# Antibody Fv design against a DUF2498 family protein

The target is a DUF2498 family protein from the Acinetobacter calcoaceticus/baumannii complex.

Target sequence: MKLVTKKQLLEIANEMAQQQDEYFEGLILDGVEVMGGNFIFTGQGFSDGKGNVNIEKWALVELIIKKIEPVLRANYIIVG

Starting Fv, with each chain numbered sequentially: VH: EVQLVESGGGLVQPGGSLRLSCAASGFDVDIYTMHWVRQAPGKGLEWVASIFLPWSSISYADSVKGRFTISADTSKNTAYLQMNSLRAEDTAVYYCARGQNLSYAYWGQGTLVTVSS VL: DIQMTQSPSSLSASVGDRVTITCRASQSIRSSLAWYQQKPGKAPKLLIYSASILQSGVPSRFSGSRSGTDFTLTISSLQPEDFATYYCQQRRRRPYTFGQGTKVEIK

All structures and binding outcomes here are computed predictions, and none has been tested experimentally.

## Mutant 1

VH Leu102Asp is predicted to weaken binding sharply relative to the starting design, our first parent. In the parent, this CDR-H3 leucine rests against the target's helical Gln18 and shares a backbone hydrogen bond with it. The mutant cannot be placed reliably, but a carboxylate is probably unwelcome so close to an acid-rich target surface.

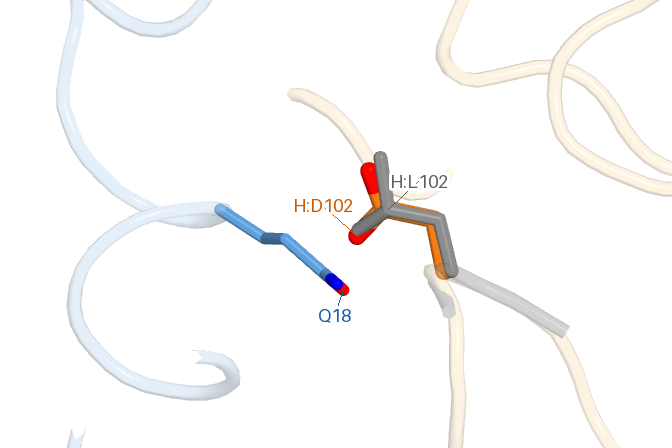
VH Leu102Asp beside target Gln18, with the old side chain gray, the new one orange and target residues blue. In every panel, a dashed line is a polar contact in that particular model; the text counts only contacts that most of the models share.

## Mutant 2

With VH Asp30Arg/Tyr32Phe/Thr33Ser and VL Arg91Leu, the modelled interface deteriorates badly. The parent's CDR-H1 makes a row of polar contacts: Asp30 forms a salt bridge with target Lys2, while Tyr32 and Thr33 hydrogen-bond to target Glu11 and Glu15. VL Arg91 only grazes that same glutamate, Glu15. Reversing the charge opposite the lysine and removing the tyrosine hydroxyl are plausible costs, though the pose is too uncertain to assign blame.

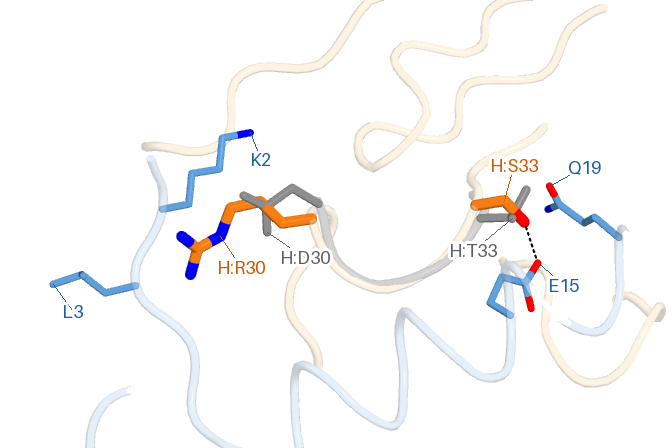
VH Asp30Arg and Thr33Ser with target Lys2, Leu3, Glu15 and Gln19.

## Mutant 3

VL Arg30Ser/Arg92Ser also brings a large predicted loss of binding. Both arginines address an acidic target loop, Arg30 through hydrogen bonds to the backbone of Asp21 and Tyr23, and Arg92 through a salt bridge to Asp21. No dependable pose emerges with the serines. Giving up reach and positive charge at both sites together may be too much.

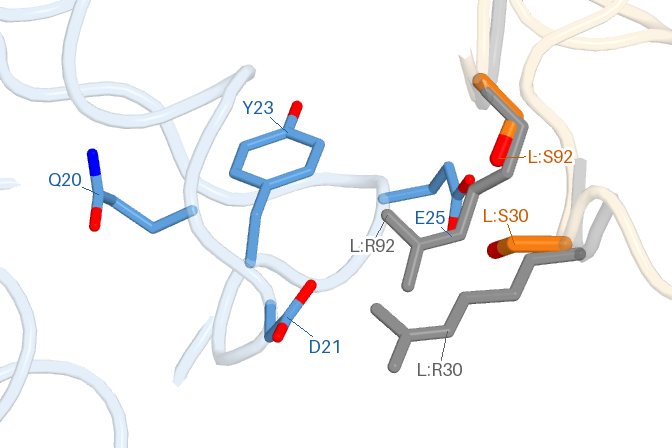
VL Arg30Ser/Arg92Ser, laid onto the parent's pose, with target Gln20, Asp21, Tyr23 and Glu25.

## Mutant 4

Combining VH Phe52Tyr/Trp55Arg/Leu102Glu with VL Ser31Arg makes the modelled interface much poorer. In the parent's CDR-H2, Phe52 lies against target Glu15 and Met16, and Trp55 also covers Met16. VL Ser31 touches target Glu25. The new arrangement is unresolved, but I suspect the charge introduced over the methionine, along with another acid at VH 102.

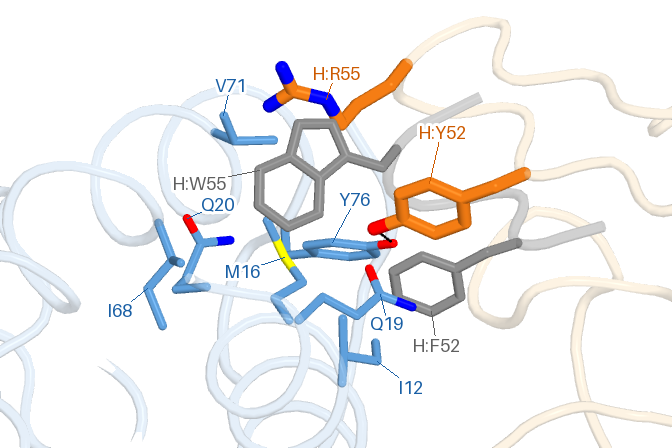
VH Phe52Tyr and Trp55Arg with target Ile12, Met16, Gln19, Gln20, Ile68, Val71 and Tyr76.

## Mutant 5

VH Phe52Arg/Pro54Val/Trp55Met plus VL Arg92Lys is predicted to weaken binding. Both CDR-H2 aromatic rings disappear, as does the proline that sits on target Ile12, while lysine preserves the charge that faced target Asp21. The mutant's placement is uncertain, but loss of the fit over the nonpolar face of the helix seems the likelier cause.

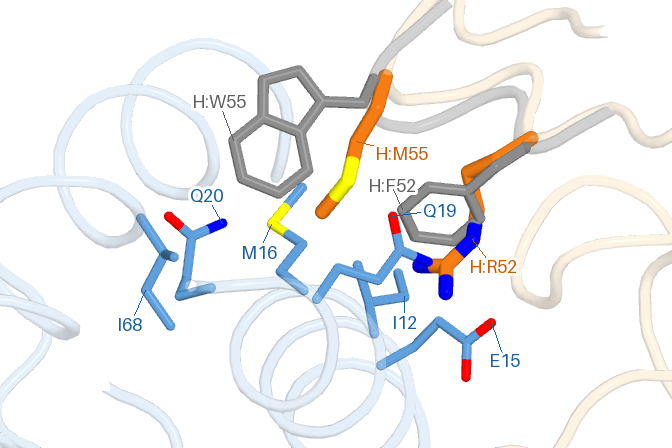
VH Trp55Met and Phe52Arg, laid onto the parent's pose, with target Ile12, Glu15, Met16, Gln19, Gln20 and Ile68.

## Mutant 6

The modelled interface deteriorates severely with VH Asp30Phe/Thr33His/Asn101Thr and VL Ser32Tyr, and no convincing pose remains. The VH changes replace the partners of target Lys2, Glu15 and Gln18, the last of which was hydrogen-bonded to Asn101. VL Ser32 had no stable contact to lose. Lost polar pairing and crowding by the new rings could both contribute.

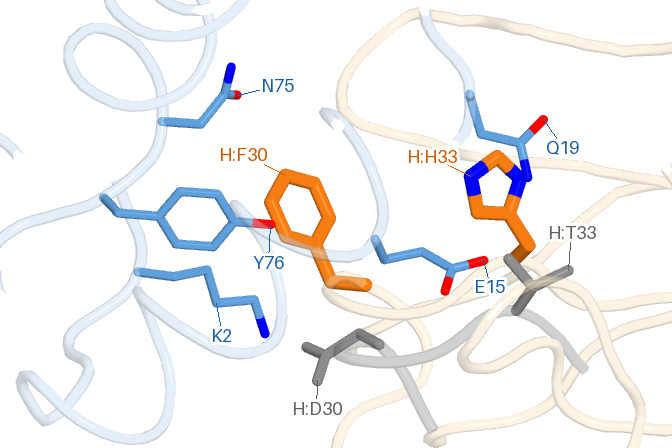
VH Asp30Phe and Thr33His with target Lys2, Glu15, Gln19, Asn75 and Tyr76.

## Mutant 7

For VH Trp55Leu/Leu102Gly with VL Arg30Ser/Arg92Tyr, predicted binding is far weaker. This set shrinks the side chains covering target Met16 and Gln18, and again removes the arginine pair at the target's Asp21 loop. With so much altered and no trustworthy pose, we learn little about any single change.

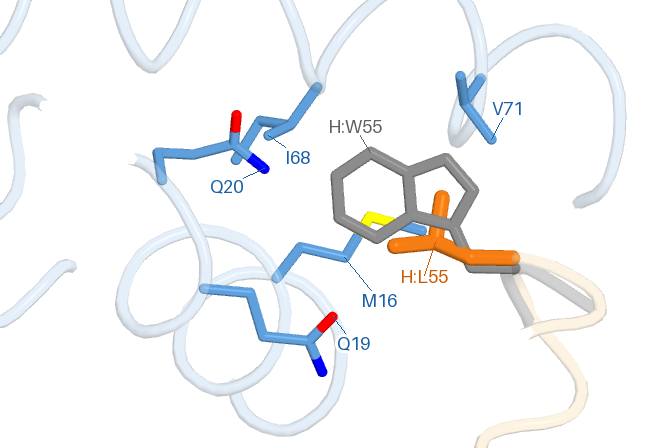
VH Trp55Leu with target Met16, Gln19, Gln20, Ile68 and Val71.

## Mutant 8

VH Pro54Ile alone is predicted to weaken binding and leaves the docking uncertain. Isoleucine is hydrophobic enough to replace proline against target Ile12, so hydrophobicity is apparently insufficient. Proline's compact ring, or its restraint on the CDR-H2 backbone, may be what matters.

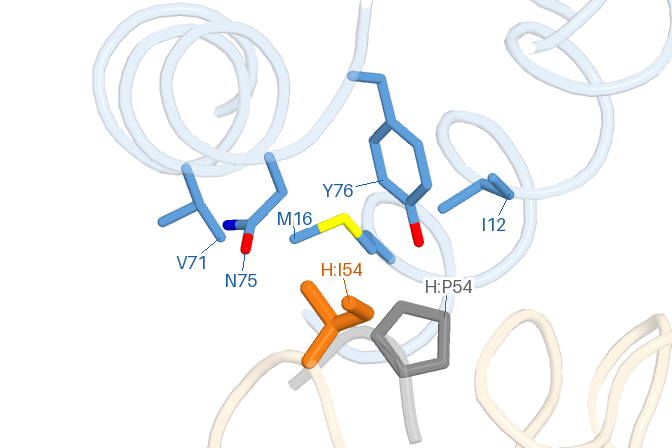
VH Pro54Ile with target Ile12, Met16, Val71, Asn75 and Tyr76.

## Mutant 9

Under VH Asp28Arg/Tyr32Asn, the modelled interface deteriorates. Asp28 only brushed target Gln8, whereas arginine lies against it and forms a hydrogen bond. Asn32, however, loses both the packing and the hydrogen bond that tyrosine made with target Glu11. The ring at position 32 appears to be worth more than the new contact.

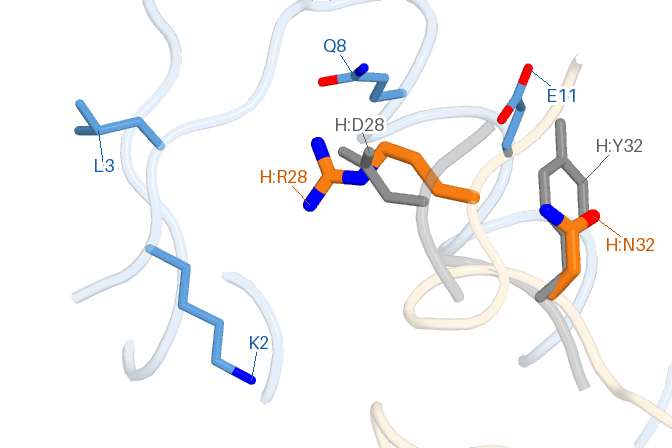
VH Asp28Arg/Tyr32Asn with target Lys2, Leu3, Gln8 and Glu11.

## Mutant 10

With VH Thr33Ser on its own, the modelled interface improves, and this mutant becomes the parent. Serine keeps the hydrogen bond to target Glu15, and losing the methyl group seems to let its neighbours settle differently. VL Arg91 now forms a salt bridge with target Glu15, VH Gln100 hydrogen-bonds to target Glu11, and VH Phe52 reaches target Ile12. In exchange, VH Tyr32 loses its hydrogen bond to Glu11 and VH Asn101 its backbone bond to target Gln18. Mutant 2 contained this same change, which shows how a combination can hide a useful one.

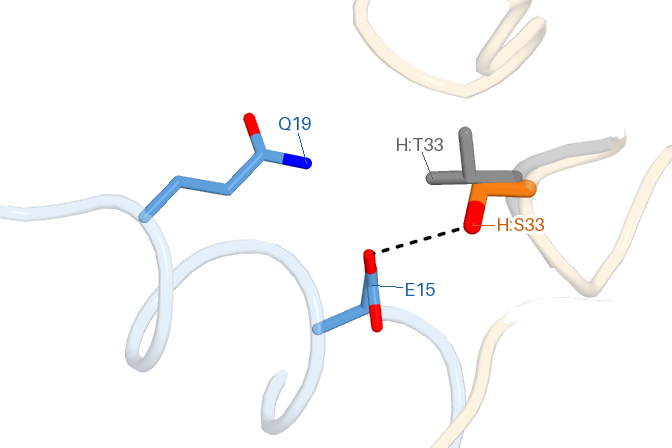
VH Thr33Ser with target Glu15 and Gln19.

## Mutant 11

VH Tyr32His leaves predicted binding essentially unchanged, so the parent stays. Histidine lies against target Glu11 as tyrosine did. VH Ser33 gains a backbone hydrogen bond to target Glu15, VH Leu102 reaches target Tyr23, and VH Phe52 trades target Ile12 for Gln19. The new bonds from VH Gln100 and VL Arg91 are lost, and the exchanges seem to cancel.

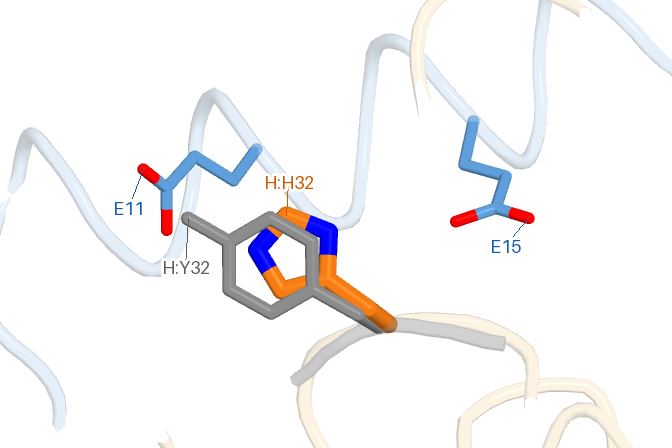
VH Tyr32His with target Glu11 and Glu15.

## Mutant 12

VL Ser31Lys/Arg91Lys is predicted to weaken binding. Lys31 still touches target Glu25 but lacks the hydrogen bond serine makes in this parent, and Lys91 fails to maintain arginine's salt bridge to target Glu15. Positive charge alone evidently does not secure a contact. At position 91, the broad guanidinium group may offer better geometry.

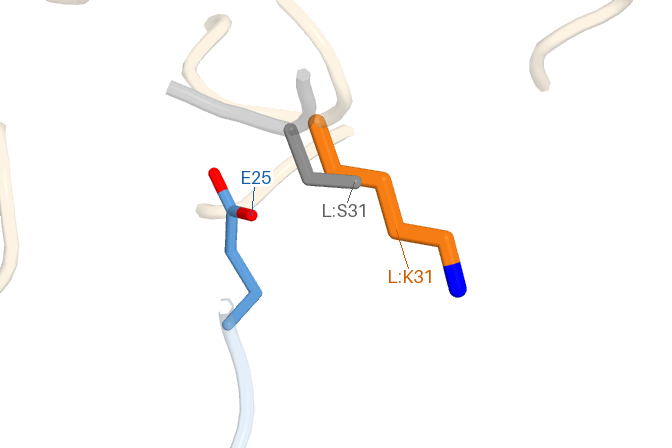
VL Ser31Lys beside target Glu25.

## Mutant 13

Pairing VH Tyr32His with VL Ser31Gly is predicted to strengthen binding, giving a new parent. His32 now hydrogen-bonds to target Glu11 as well as lying against it, while Gly31 gives up nearly all contact with target Glu25. The shifts at VH Ser33 and Phe52 and the losses at VH Gln100 and VL Arg91 resemble mutant 11, and VH Trp55 extends onto target Val71.

Since histidine alone was neutral, glycine makes the difference in this background. Its own contacts do not explain why, though extra room or backbone freedom might help the Fv seat itself.

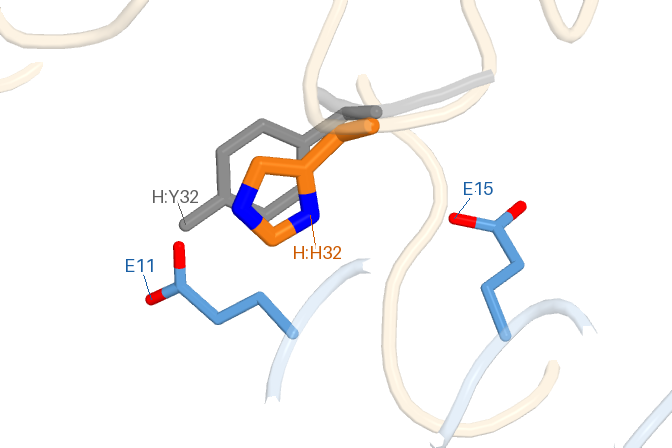
VH Tyr32His with target Glu11 and Glu15.

## Mutant 14

VH Ser33Arg/Phe52Trp/Asn101Val with VL Arg30Asn causes a steep deterioration of the modelled interface. Larger residues replace the serine bonded to target Glu15 and the phenylalanine spanning target Glu15, Met16 and Gln19. Also gone are VL Arg30's bonds to the target loop backbone and VH Asn101's faint contact with target Gln18. Crowding against the helix is plausible, but there is no reliable pose to confirm it.

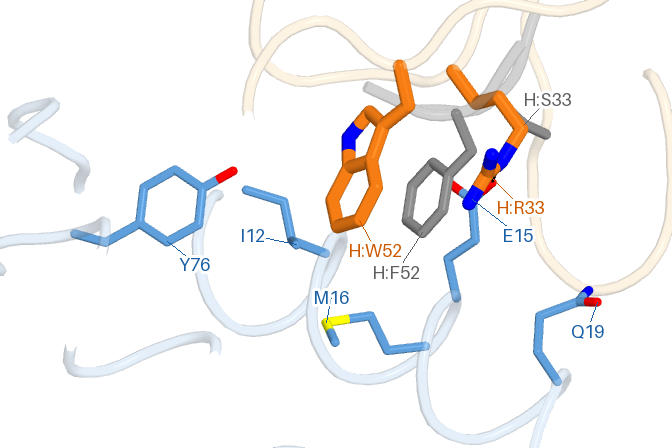
VH Phe52Trp and Ser33Arg with target Ile12, Glu15, Met16, Gln19 and Tyr76.

## Mutant 15

VH Gln100Arg makes no appreciable difference to predicted binding and is not kept. Glutamine has no steady partner in this parent, whereas arginine lies along target Glu11 and forms a salt bridge. VL Arg91 regains target Glu15, but VH Ser33 loses its backbone bond there, and VH Phe52 swaps target Gln19 for Ile12. An attractive new salt bridge need not yield a net gain.

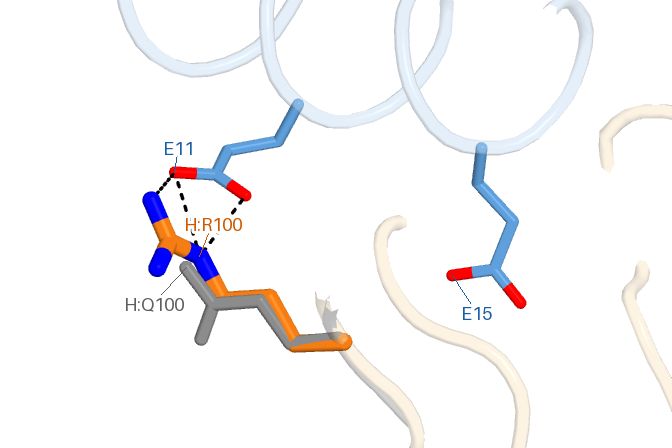
VH Gln100Arg with target Glu11 and Glu15.

## Mutant 16

With VH Gln100Arg/Leu102Gly and VL Leu33Arg/Arg92Ser, the modelled interface improves, and all these changes are kept. VH Arg100 again pairs with target Glu11. VH Gly102 exchanges leucine's packing on target Gln18 and Tyr23 for a backbone hydrogen bond to Gln18, while VL Arg30 settles against Tyr23. VL Arg33 engages target Glu25 through packing, a salt bridge and a backbone hydrogen bond, where leucine had no stable contact. VL Ser92 makes none, but the arginine it replaces was only skimming the target in this parent.

Arg100 alone was neutral, so the other changes seem necessary, although none is isolated. Gly102 and Ser92 both appeared in much poorer mutants, which also lacked VL Arg30, so their effects probably depend on context.

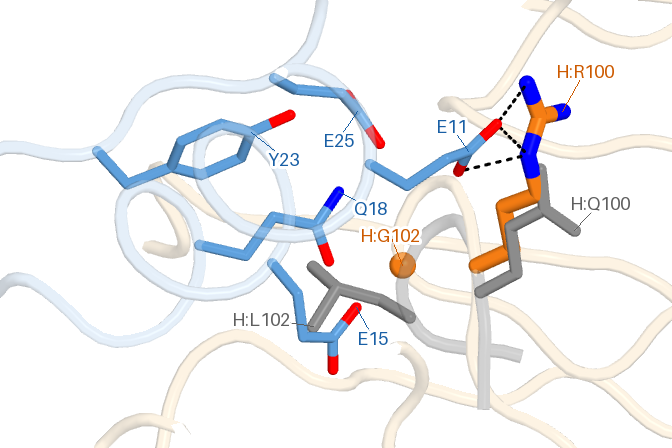
VH Leu102Gly and Gln100Arg with target Glu11, Glu15, Gln18, Tyr23 and Glu25.

## The resulting design

Mutant 16 is the best overall, with a confidently modelled interface that is far better than the starting one. It carries VH Tyr32His/Thr33Ser/Gln100Arg/Leu102Gly and VL Ser31Gly/Leu33Arg/Arg92Ser.

Final sequences: VH: EVQLVESGGGLVQPGGSLRLSCAASGFDVDIHSMHWVRQAPGKGLEWVASIFLPWSSISYADSVKGRFTISADTSKNTAYLQMNSLRAEDTAVYYCARGRNGSYAYWGQGTLVTVSS VL: DIQMTQSPSSLSASVGDRVTITCRASQSIRGSRAWYQQKPGKAPKLLIYSASILQSGVPSRFSGSRSGTDFTLTISSLQPEDFATYYCQQRSRRPYTFGQGTKVEIK

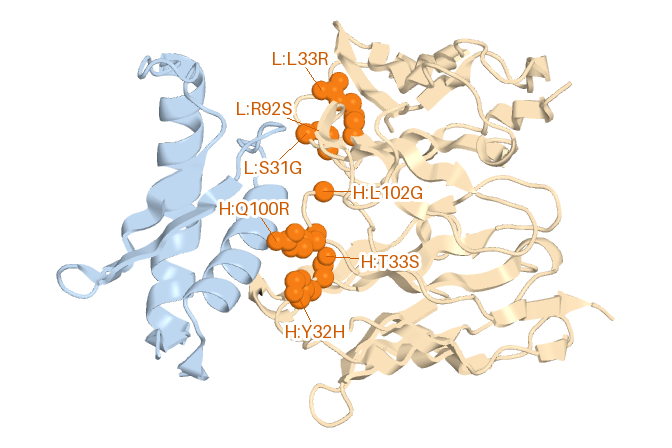
The final complex, with the target pale blue, the binder pale orange and side chains that differ from the start as orange spheres.

## What the predictions favor

Along the target helix, the predictions favor polar and basic partners for the glutamates. Target Glu11 takes a ring at VH 32, here with VH Arg100 alongside, and target Glu15 takes a small hydroxyl at VH 33 and arginine at VL 91. The helix's nonpolar face, Ile12 and Met16, is covered by VH Ile31, Phe52, Pro54 and Trp55, with the tryptophan extending to target Ile68 and Val71. At the margins, VH Asp30 pairs with target Lys2, VH Gly102 bonds to target Gln18, and VH Ser57 and VL Arg94 bond to target Gln19.

The acidic target loop favors well-placed arginines. VL Arg30 binds its backbone and lies against target Tyr23, Phe24 and Leu60, while VL Arg33 and framework Arg66 form salt bridges with target Glu25. Glycine is favored at VL 31, at least together with VH His32.

The predictions argue most directly against an acid at VH 102 and isoleucine in place of VH Pro54. On the weaker evidence of combined changes, also avoid bulk at VH 33, loss of the ring at VH 32, lysine at VL 91, and replacement of VH Asp30, VH Phe52, VH Trp55 or VL Arg30.